# Substitutions in a minibinder against a Schizosaccharomyces gamma-glutamylcyclotransferase

The starting design was an 85-residue minibinder that laid two helices against glutathione-specific gamma-glutamylcyclotransferase from Schizosaccharomyces. All structures and binding effects described here were computed, and none was measured in a laboratory.

Target sequence: MKTLSPEGSLWVFGYGSLIWHPPPHYDYSIPCFIKGYVRRFWMRSEDHRGTVNSPGLVLTLIPYEEWKQFSDWSFTPFDEGCWGMAFRIPAKYATQVREYLDDREVNGYTAHSVPVYAHTGDEIPVLENCLVYVGTSKSPQFQPSDDLTQMAKIISTRRGKSGDNFVYLFELAKCLRHLSPESKDIHVFELEAEVRKQMQKTR

Starting design: DEDEDEDLSEEERERKLEALDKKRAAVRKQYAALHKEYKAAKEAGGNDAAEKDFDEFYKLLREEFLELYLEAQALASASDDDDDD

Predicted starting complex, target first:
């Protein structure tokens, strides 16, 4: 294969719900990872997974050097990168899909172009330019936390127009087990375990 | 061929899982202490040594935590109670 990217193609990297709710019109996808970012449930959700008065928690990416400034209960698999899925959008849909994604990510997220890698240890990215939306610590919705129990309490109990917050976490964890059989995202899996534990106590 | 995946009693499995939880909690406490020292060094002006110390010790703690985490996952997934369909 000479190239994965016919002229005009748009590649989008999903690290959260895009993994199981892909962009419209994608025609190819690859499991991959990005380097230099940390994935955290550090964004309040006041619409899809919570409400203004009872916000849920959803994902963002945080640059590693910025992440070091915050207290955290979890360990980052920094050497392995942040696993997700890259989706290819054919050229004829690229503008339409980009506008759709920009509209969905308008508050608290900014668009970035990053390289993505297929295998741990690779020095050459499989794609040089993949669109990703990264949250900003300046957002009013940015909510870092070093309290696993409190984060799990929020995720286990909050609900928005897209459903229960824990469904978001459980779908993510299921997808990640499939995408990255090697080292795992400890933040996601430890949070899943704690949420399940808390939900068992209320049954 | 040696069969090393002997079945543990449910009580013995739960005891081992609890021990692994305690070990992981201890590693988290060490991380909290490391991070506190790092933040203090950053507030005092920071330096290359503080950055290298954090990165080095964080990597060691992460490797220890990951090993304990994977051991606990393997022990839990060896459970014979996977009958919820």
């Amino acid at each position: 294969m000479k190239t994965l990217s016919p002229e005009g193609s748009l590649w989008v990297f999903g690290y959260g719900s895009l993994i199981w709710h892909p962009p419209p019109h994608y025609d190819y996808s690859i499991p991959c990872f990005i380097k230099g970012y940390v994935r955290r449930f550090w964004m309040r959700s006041e619409d899809h997974r919570g409400t203004v008065n009872s916000p849920g928690l959803v994902l963002t990416l945080i640059p590693y050097e910025e992440w070091k400034q915050f207290s955290d209960w979890s360990f980052t698999p920094f050497d392995e990168g942040c696993w997700g899925m890259a989706f290819r959008i054919p050229a004829k849909y690229a503008t339409q899909v980009r506008e759709y994604l920009d509209d969905r990510e308008v508050n608290g997220y900014t668009a970035h172009s990053v390289p993505v890698y297929a295998h741990t240890g690779d020095e050459i990215p499989v794609l040089e330019n993949c669109l990703v939306y990264v949250g900003t610590s300046k957002s009013p919705q940015f909510q870092p936390s070093d309290d696993l129990t409190q984060m799990a309490k929020i995720i286990s109990t909050r609900r928005g127009k897209s459903g229960d917050n824990f469904v978001y976490l459980f779908e993510l964890a299921k997808c990640l087990r499939h995408l990255s059989p090697e080292s795992k995202d400890i933040h996601v899996f430890e949070l899943e375990a704690e949420v399940r534990k808390q939900m068992q106590k209320t049954r | 061929d040696e069969d090393e995946d002997e079945d543990l009693s449910e009580e013995e499995r739960e005891r081992k899982l609890e021990a692994l939880d305690k070990k992981r909690a201890a590693v988290r406490k060490q991380y909290a202490a490391l991070h506190k020292e790092y933040k203090a060094a950053k507030e005092a002006g920071g330096n290359d040594a503080a950055e290298k110390d954090f990165d080095e010790f964080y990597k060691l703690l992460r490797e220890e935590f990951l090993e304990l985490y994977l051991e606990a996952q393997a022990l839990a997934s060896a459970s014979d109670d996977d009958d919820d369909d």

Both binder helices gathered around Phe75 in a target loop, with polar contacts to target Lys68 on one flank and Glu190 on the other. Each step made substitutions in the template, meaning the best binder so far.

## Step 1: p.Phe54Leu and p.Phe65Lys

In the binder's second helix, Phe54 rested against target Lys68, and Phe65 against target Phe75, Ile186 and Glu190. Incorporating leucine and lysine was predicted to reduce affinity greatly, so the template stood. No reliable binding pose emerged. Placing a charge against hydrophobic side chains was plausibly costly, although Leu54 may have contributed.

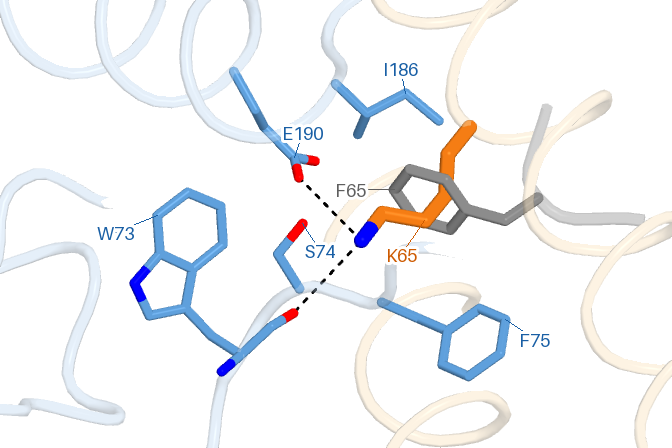
Binder p.Phe65Lys, with the old side chain gray, the new one orange, and target Trp73, Ser74, Phe75, Ile186 and Glu190 blue. Only one of the repeated predictions is pictured each time, with dashes for its possible hydrogen bonds; a bond that most other predictions lack is treated as absent in the text.

## Step 2: p.Glu18Asp and p.Tyr58Gln

Binder Glu18, in the first helix, had no lasting target partner. Tyr58, in the second, touched target Trp67 and Phe75 and hydrogen-bonded to the Thr76 backbone. With aspartate and glutamine in place, predicted affinity improved, and this became the template.

Gln58 kept those contacts, reached target Pro77 and hydrogen-bonded to target Tyr64, while binder Asp21 gained a salt bridge to target Lys197. Since Asp18 stayed out of contact, the slimmer amide, able to donate and accept hydrogen bonds, was the likelier cause.

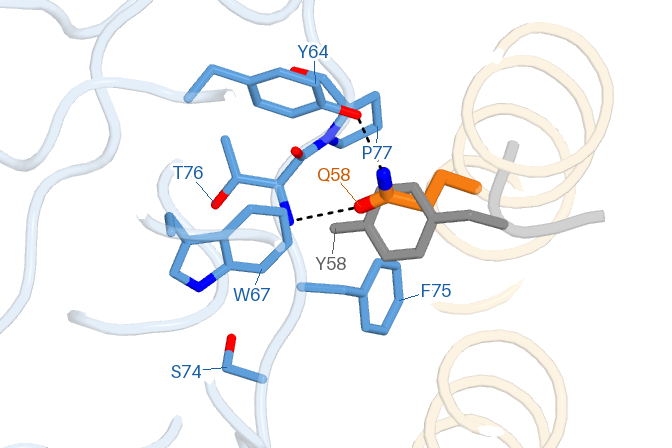
Binder p.Tyr58Gln among target Tyr64, Trp67, Phe75, Thr76 and Pro77.

## Step 3: p.Asp21Glu and p.Phe65Leu

Binder Asp21 paired with target Lys197 near the like-charged Glu190, which binder Phe65 touched along with target Phe75 and Ile186. The variant did essentially nothing to modelled binding and was set aside. Glu21 kept the salt bridge but approached another target acid, Glu194. Leu65 retained both hydrophobic partners, suggesting that a ring was dispensable.

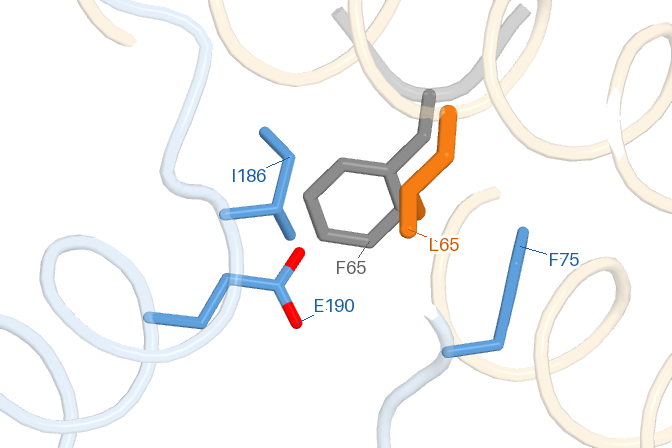
Binder p.Phe65Leu beside target Phe75, Ile186 and Glu190.

## Step 4: p.Leu34Val and p.Gln58Tyr

Binder Leu34, in the first helix, lacked a stable target contact, whereas Gln58 hydrogen-bonded to target Tyr64 and Thr76. Introducing valine and restoring tyrosine was predicted to reduce affinity greatly, and neither was kept. The bond to target Tyr64 disappeared, as did the bridge to Lys197. This supported glutamine at position 58, though valine, a poorer helix former, may have added to the loss.

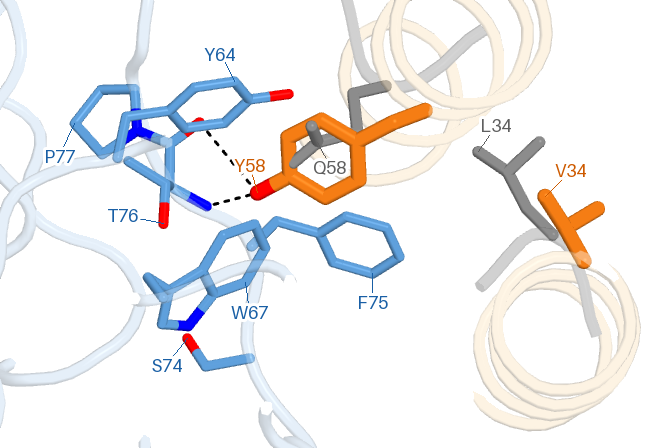
Binder p.Gln58Tyr and p.Leu34Val, with target Tyr64, Trp67, Phe75 and Thr76.

## Step 5: p.Lys39Thr and p.Glu51Asp

Binder Lys39, in the first helix, hydrogen-bonded to the backbone of target Gln69. Glu51, in the second, paired with target Lys68 near Glu65. Predicted affinity was maintained, and the template stayed. Asp51 preserved the salt bridge while Thr39 lost contact, so the backbone bond appeared expendable.

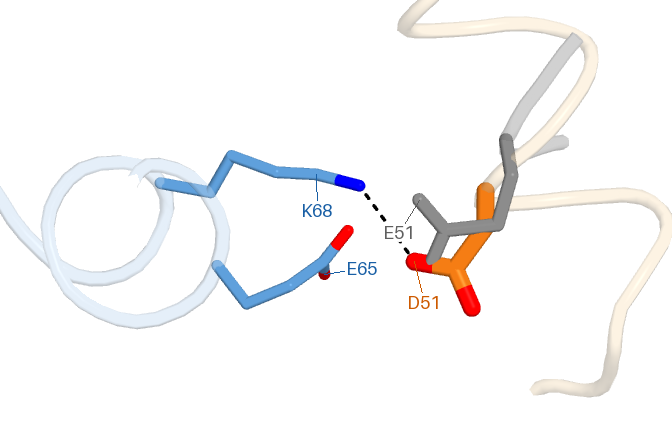
Binder p.Glu51Asp near target Glu65 and Lys68.

## Step 6: p.Lys39Tyr and p.Glu51Asp

The same binder residues, partners of target Gln69 and Lys68, now became tyrosine and aspartate. This variant sharply weakened modelled binding and was dropped. Tyr39 leaned on target Gln69, Asp51 only grazed Lys68, and binder Leu61 left target Phe75. Position 39 alone differed from the previous step, suggesting that the bulky ring disturbed how the helices sat.

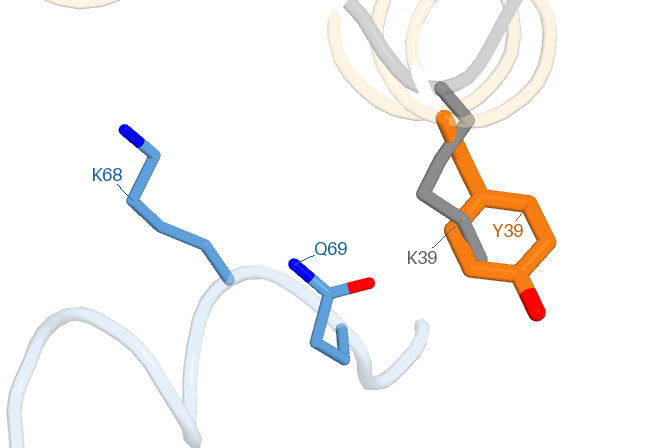
Binder p.Lys39Tyr beside target Lys68 and Gln69.

## Step 7: p.Lys59Met and p.Phe65Tyr

In the second helix, binder Lys59 touched target Pro77 and formed a salt bridge with Asp79, while Phe65 met target Phe75, Ile186 and Glu190. Incorporating methionine and tyrosine was predicted to reduce affinity, leaving the template unchanged.

Neutral Met59 kept only Pro77. Tyr65 added a hydrogen bond to target Glu190, but binder Arg28 lost its bridge to that acid. The missing charge pairs may have outweighed the new bond.

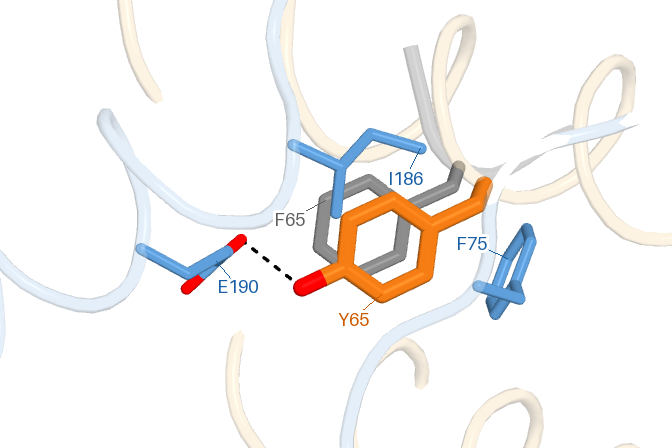
Binder p.Phe65Tyr with target Phe75, Ile186 and Glu190.

## Step 8: p.Phe65Tyr and p.Leu70Thr

Binder Phe65, beside target Phe75 and Ile186, was replaced along with Leu70, which lay against target Lys184. Computed affinity held level, and the template was retained. Tyr65 again bonded to target Glu190, while Thr70 scarcely reached Lys184. Tyrosine thus seemed tolerable, pointing toward Met59 as the previous step's liability.

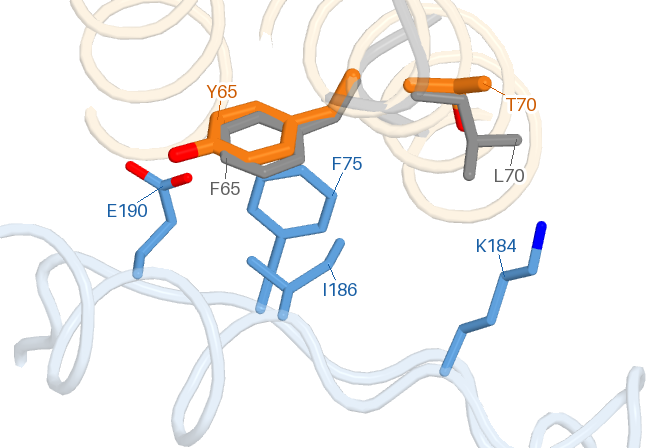
Binder p.Phe65Tyr and p.Leu70Thr with target Phe75, Lys184, Ile186 and Glu190.

## Step 9: p.Leu61Val and p.Tyr69Phe

On the binder's second helix, Leu61 contacted target Phe75, and Tyr69 contacted target Phe189. The variant reduced modelled binding and was not adopted. Both contacts survived and Phe69 also reached target Glu190, but binder Val27 and Tyr31 lost target Phe75 and Trp67, respectively. The shorter, branched valine may have unsettled packing around the loop.

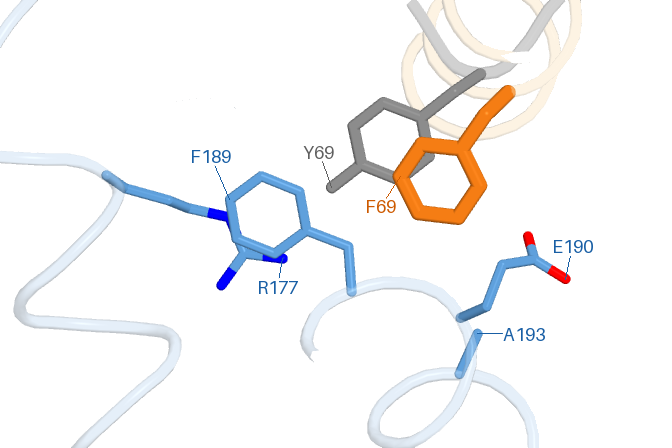
Binder p.Tyr69Phe near target Arg177, Phe189, Glu190 and Ala193.

## Step 10: p.Tyr69Leu and p.Gln73Leu

Binder Tyr69 sat on target Phe189, and Gln73, a helical turn along, just brushed target Arg177. Incorporating two leucines was predicted to boost affinity, making this the template. Both met target Phe189, and Leu69 also touched Glu190. A continuous nonpolar surface probably suited the aromatic ring, although neither substitution was tested alone.

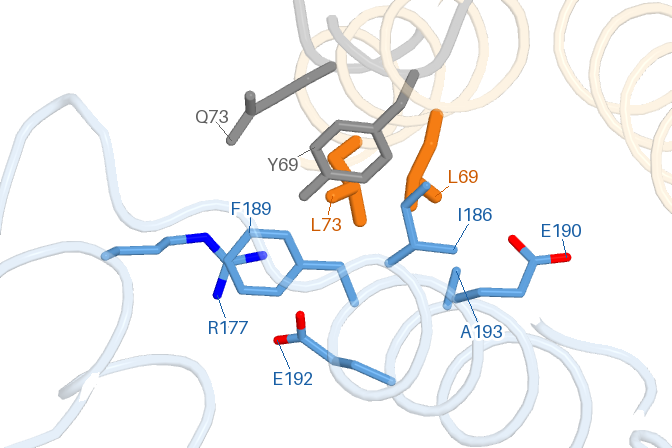
Binder p.Tyr69Leu and p.Gln73Leu with target Arg177, Ile186, Phe189 and Glu190.

## Step 11: p.Ala76Leu and p.Asp80Glu

Late in the second helix, binder Ala76 had no regular partner and Asp80 skimmed target Gln200. Predicted affinity stayed about the same, as did the choice of template. Leu76 reached target Ala193, Arg196, Lys197 and Gln200, and binder Glu80 paired with Arg196. Some contacts with target Trp67, Asp72 and Phe75 were lost, perhaps cancelling these peripheral gains.

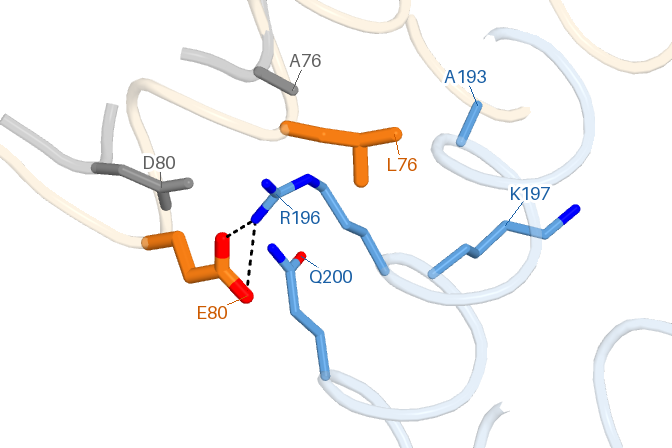
Binder p.Ala76Leu and p.Asp80Glu beside target Ala193, Arg196, Lys197 and Gln200.

## Step 12: p.Phe54Ile and p.Asp55Ala

Binder Phe54 lay against target Lys68, while Asp55 hydrogen-bonded to target Tyr64 and touched Phe78. The variant greatly reduced modelled binding and was discarded. Neither new residue held a contact, the binder shifted, and its Arg24 and Val27 left target Glu190 and Phe75. The original pair probably anchored this end of the helix.

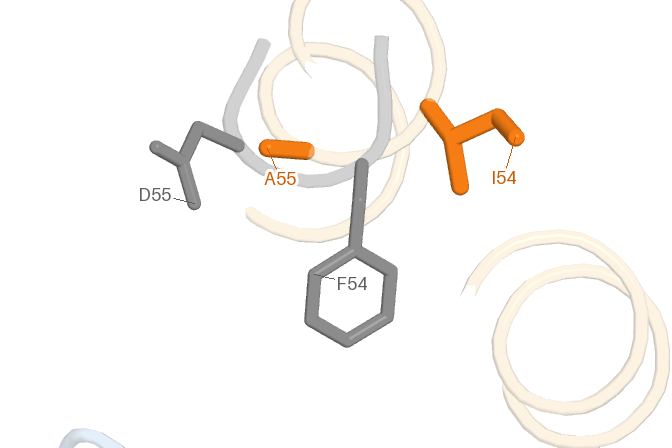
Binder p.Phe54Ile and p.Asp55Ala, with the old binder superimposed on the new pose.

## Step 13: p.Phe57Asn and p.Arg62Lys

Midway along the second helix, binder Phe57 had no persistent target contact. Arg62 touched target Phe75, Pro77 and Ile186, paired with target Glu80 and hydrogen-bonded to the Lys184 backbone. Incorporating asparagine and lysine was predicted to lower affinity, so the template stood.

Lys62 kept everything except the backbone bond, which may have required arginine's broader guanidinium group. Asn57 made no steady contact, leaving its role unclear.

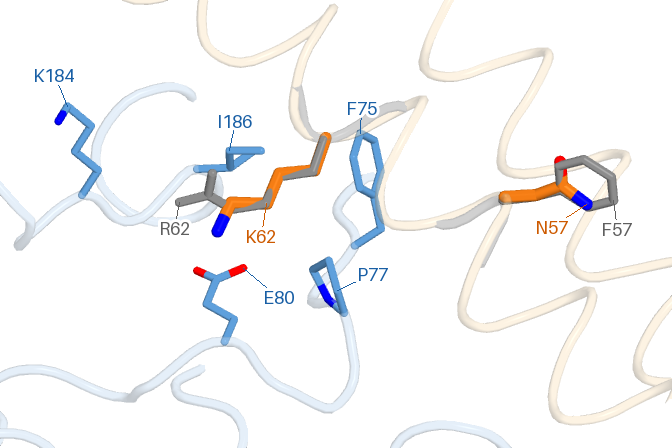
Binder p.Arg62Lys and p.Phe57Asn with target Phe75, Pro77, Glu80, Lys184 and Ile186.

## Step 14: p.Lys59Arg and p.Asp80Glu

Binder Lys59 engaged target Pro77 and Asp79, and Asp80 lightly touched target Gln200. Expected affinity was maintained, and neither substitution was carried forward. Arg59 reproduced the packing and salt bridge, suggesting that either positive side chain served. Binder Glu80 merely grazed target Arg196.

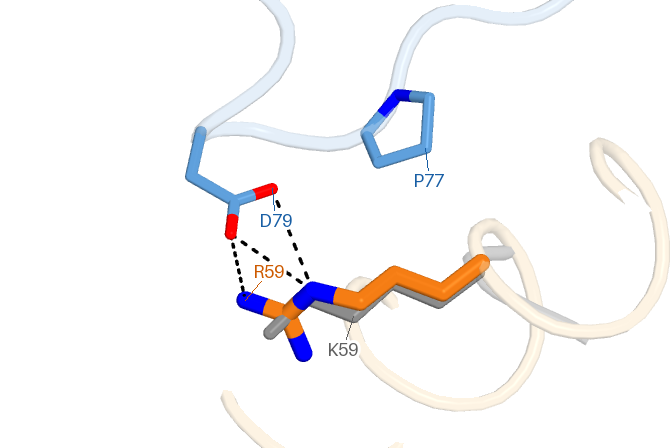
Binder p.Lys59Arg beside target Pro77 and Asp79.

## Step 15: p.Arg62Lys and p.Glu63Asp

Binder Arg62 linked target Glu80 and the Lys184 backbone, while its neighbour Glu63 had no stable target partner. The variant weakened modelled binding and was not kept. Asp63 remained out of contact, and Lys62 again lacked the backbone bond. The repeated decline implicated lysine, although it was never tested alone.

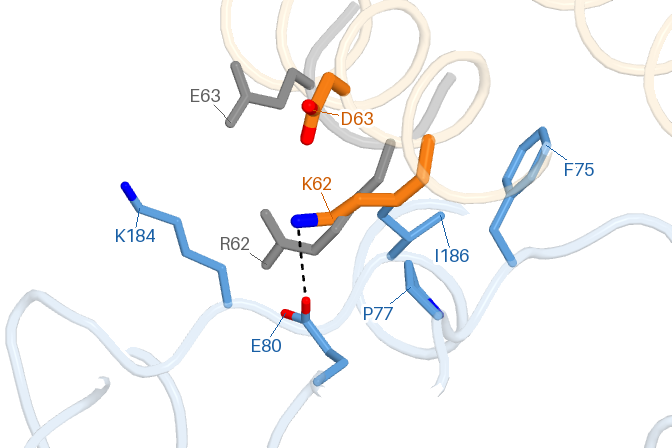
Binder p.Arg62Lys and p.Glu63Asp with target Phe75, Pro77, Glu80, Lys184 and Ile186.

## The final design: p.Glu18Asp, p.Tyr58Gln, p.Tyr69Leu and p.Gln73Leu

The template from step 10 was the best overall, with a confidently modelled interface and far better predicted binding than the start.

Final design: DEDEDEDLSEEERERKLDALDKKRAAVRKQYAALHKEYKAAKEAGGNDAAEKDFDEFQKLLREEFLELLLEALALASASDDDDDD

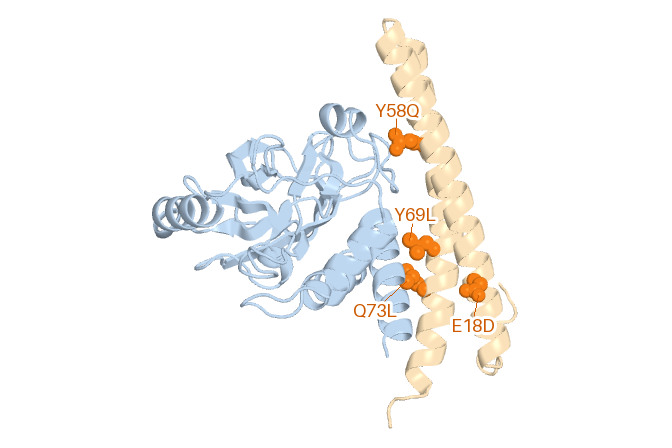
The final complex, with the target pale blue, the binder pale orange and the substituted side chains as orange spheres.

## What the predictions favored

The predictions favored surrounding target Phe75 with nonpolar surface from binder Val27, Tyr31, Leu61 and position 65, where phenylalanine, leucine or tyrosine appeared acceptable. They also favored leucines at binder positions 69 and 73 against target Phe189.

Among polar binder residues, they favored Gln58 linking target Tyr64 and Thr76, a positive charge at 59 facing target Asp79, and Arg62 spanning target Glu80 and Lys184. Binder Arg24 and Arg28 complemented target Glu190, while Phe54, Asp55 and an acid at 51 held the flank around target Tyr64 and Lys68.

They disfavored tyrosine at binder position 39 and, with less certainty because substitutions came in pairs, lysine at 62 or 65, methionine at 59, valine at 34 or 61, and replacing Phe54 and Asp55 together. Extra contacts from binder positions 76 and 80 brought no predicted gain.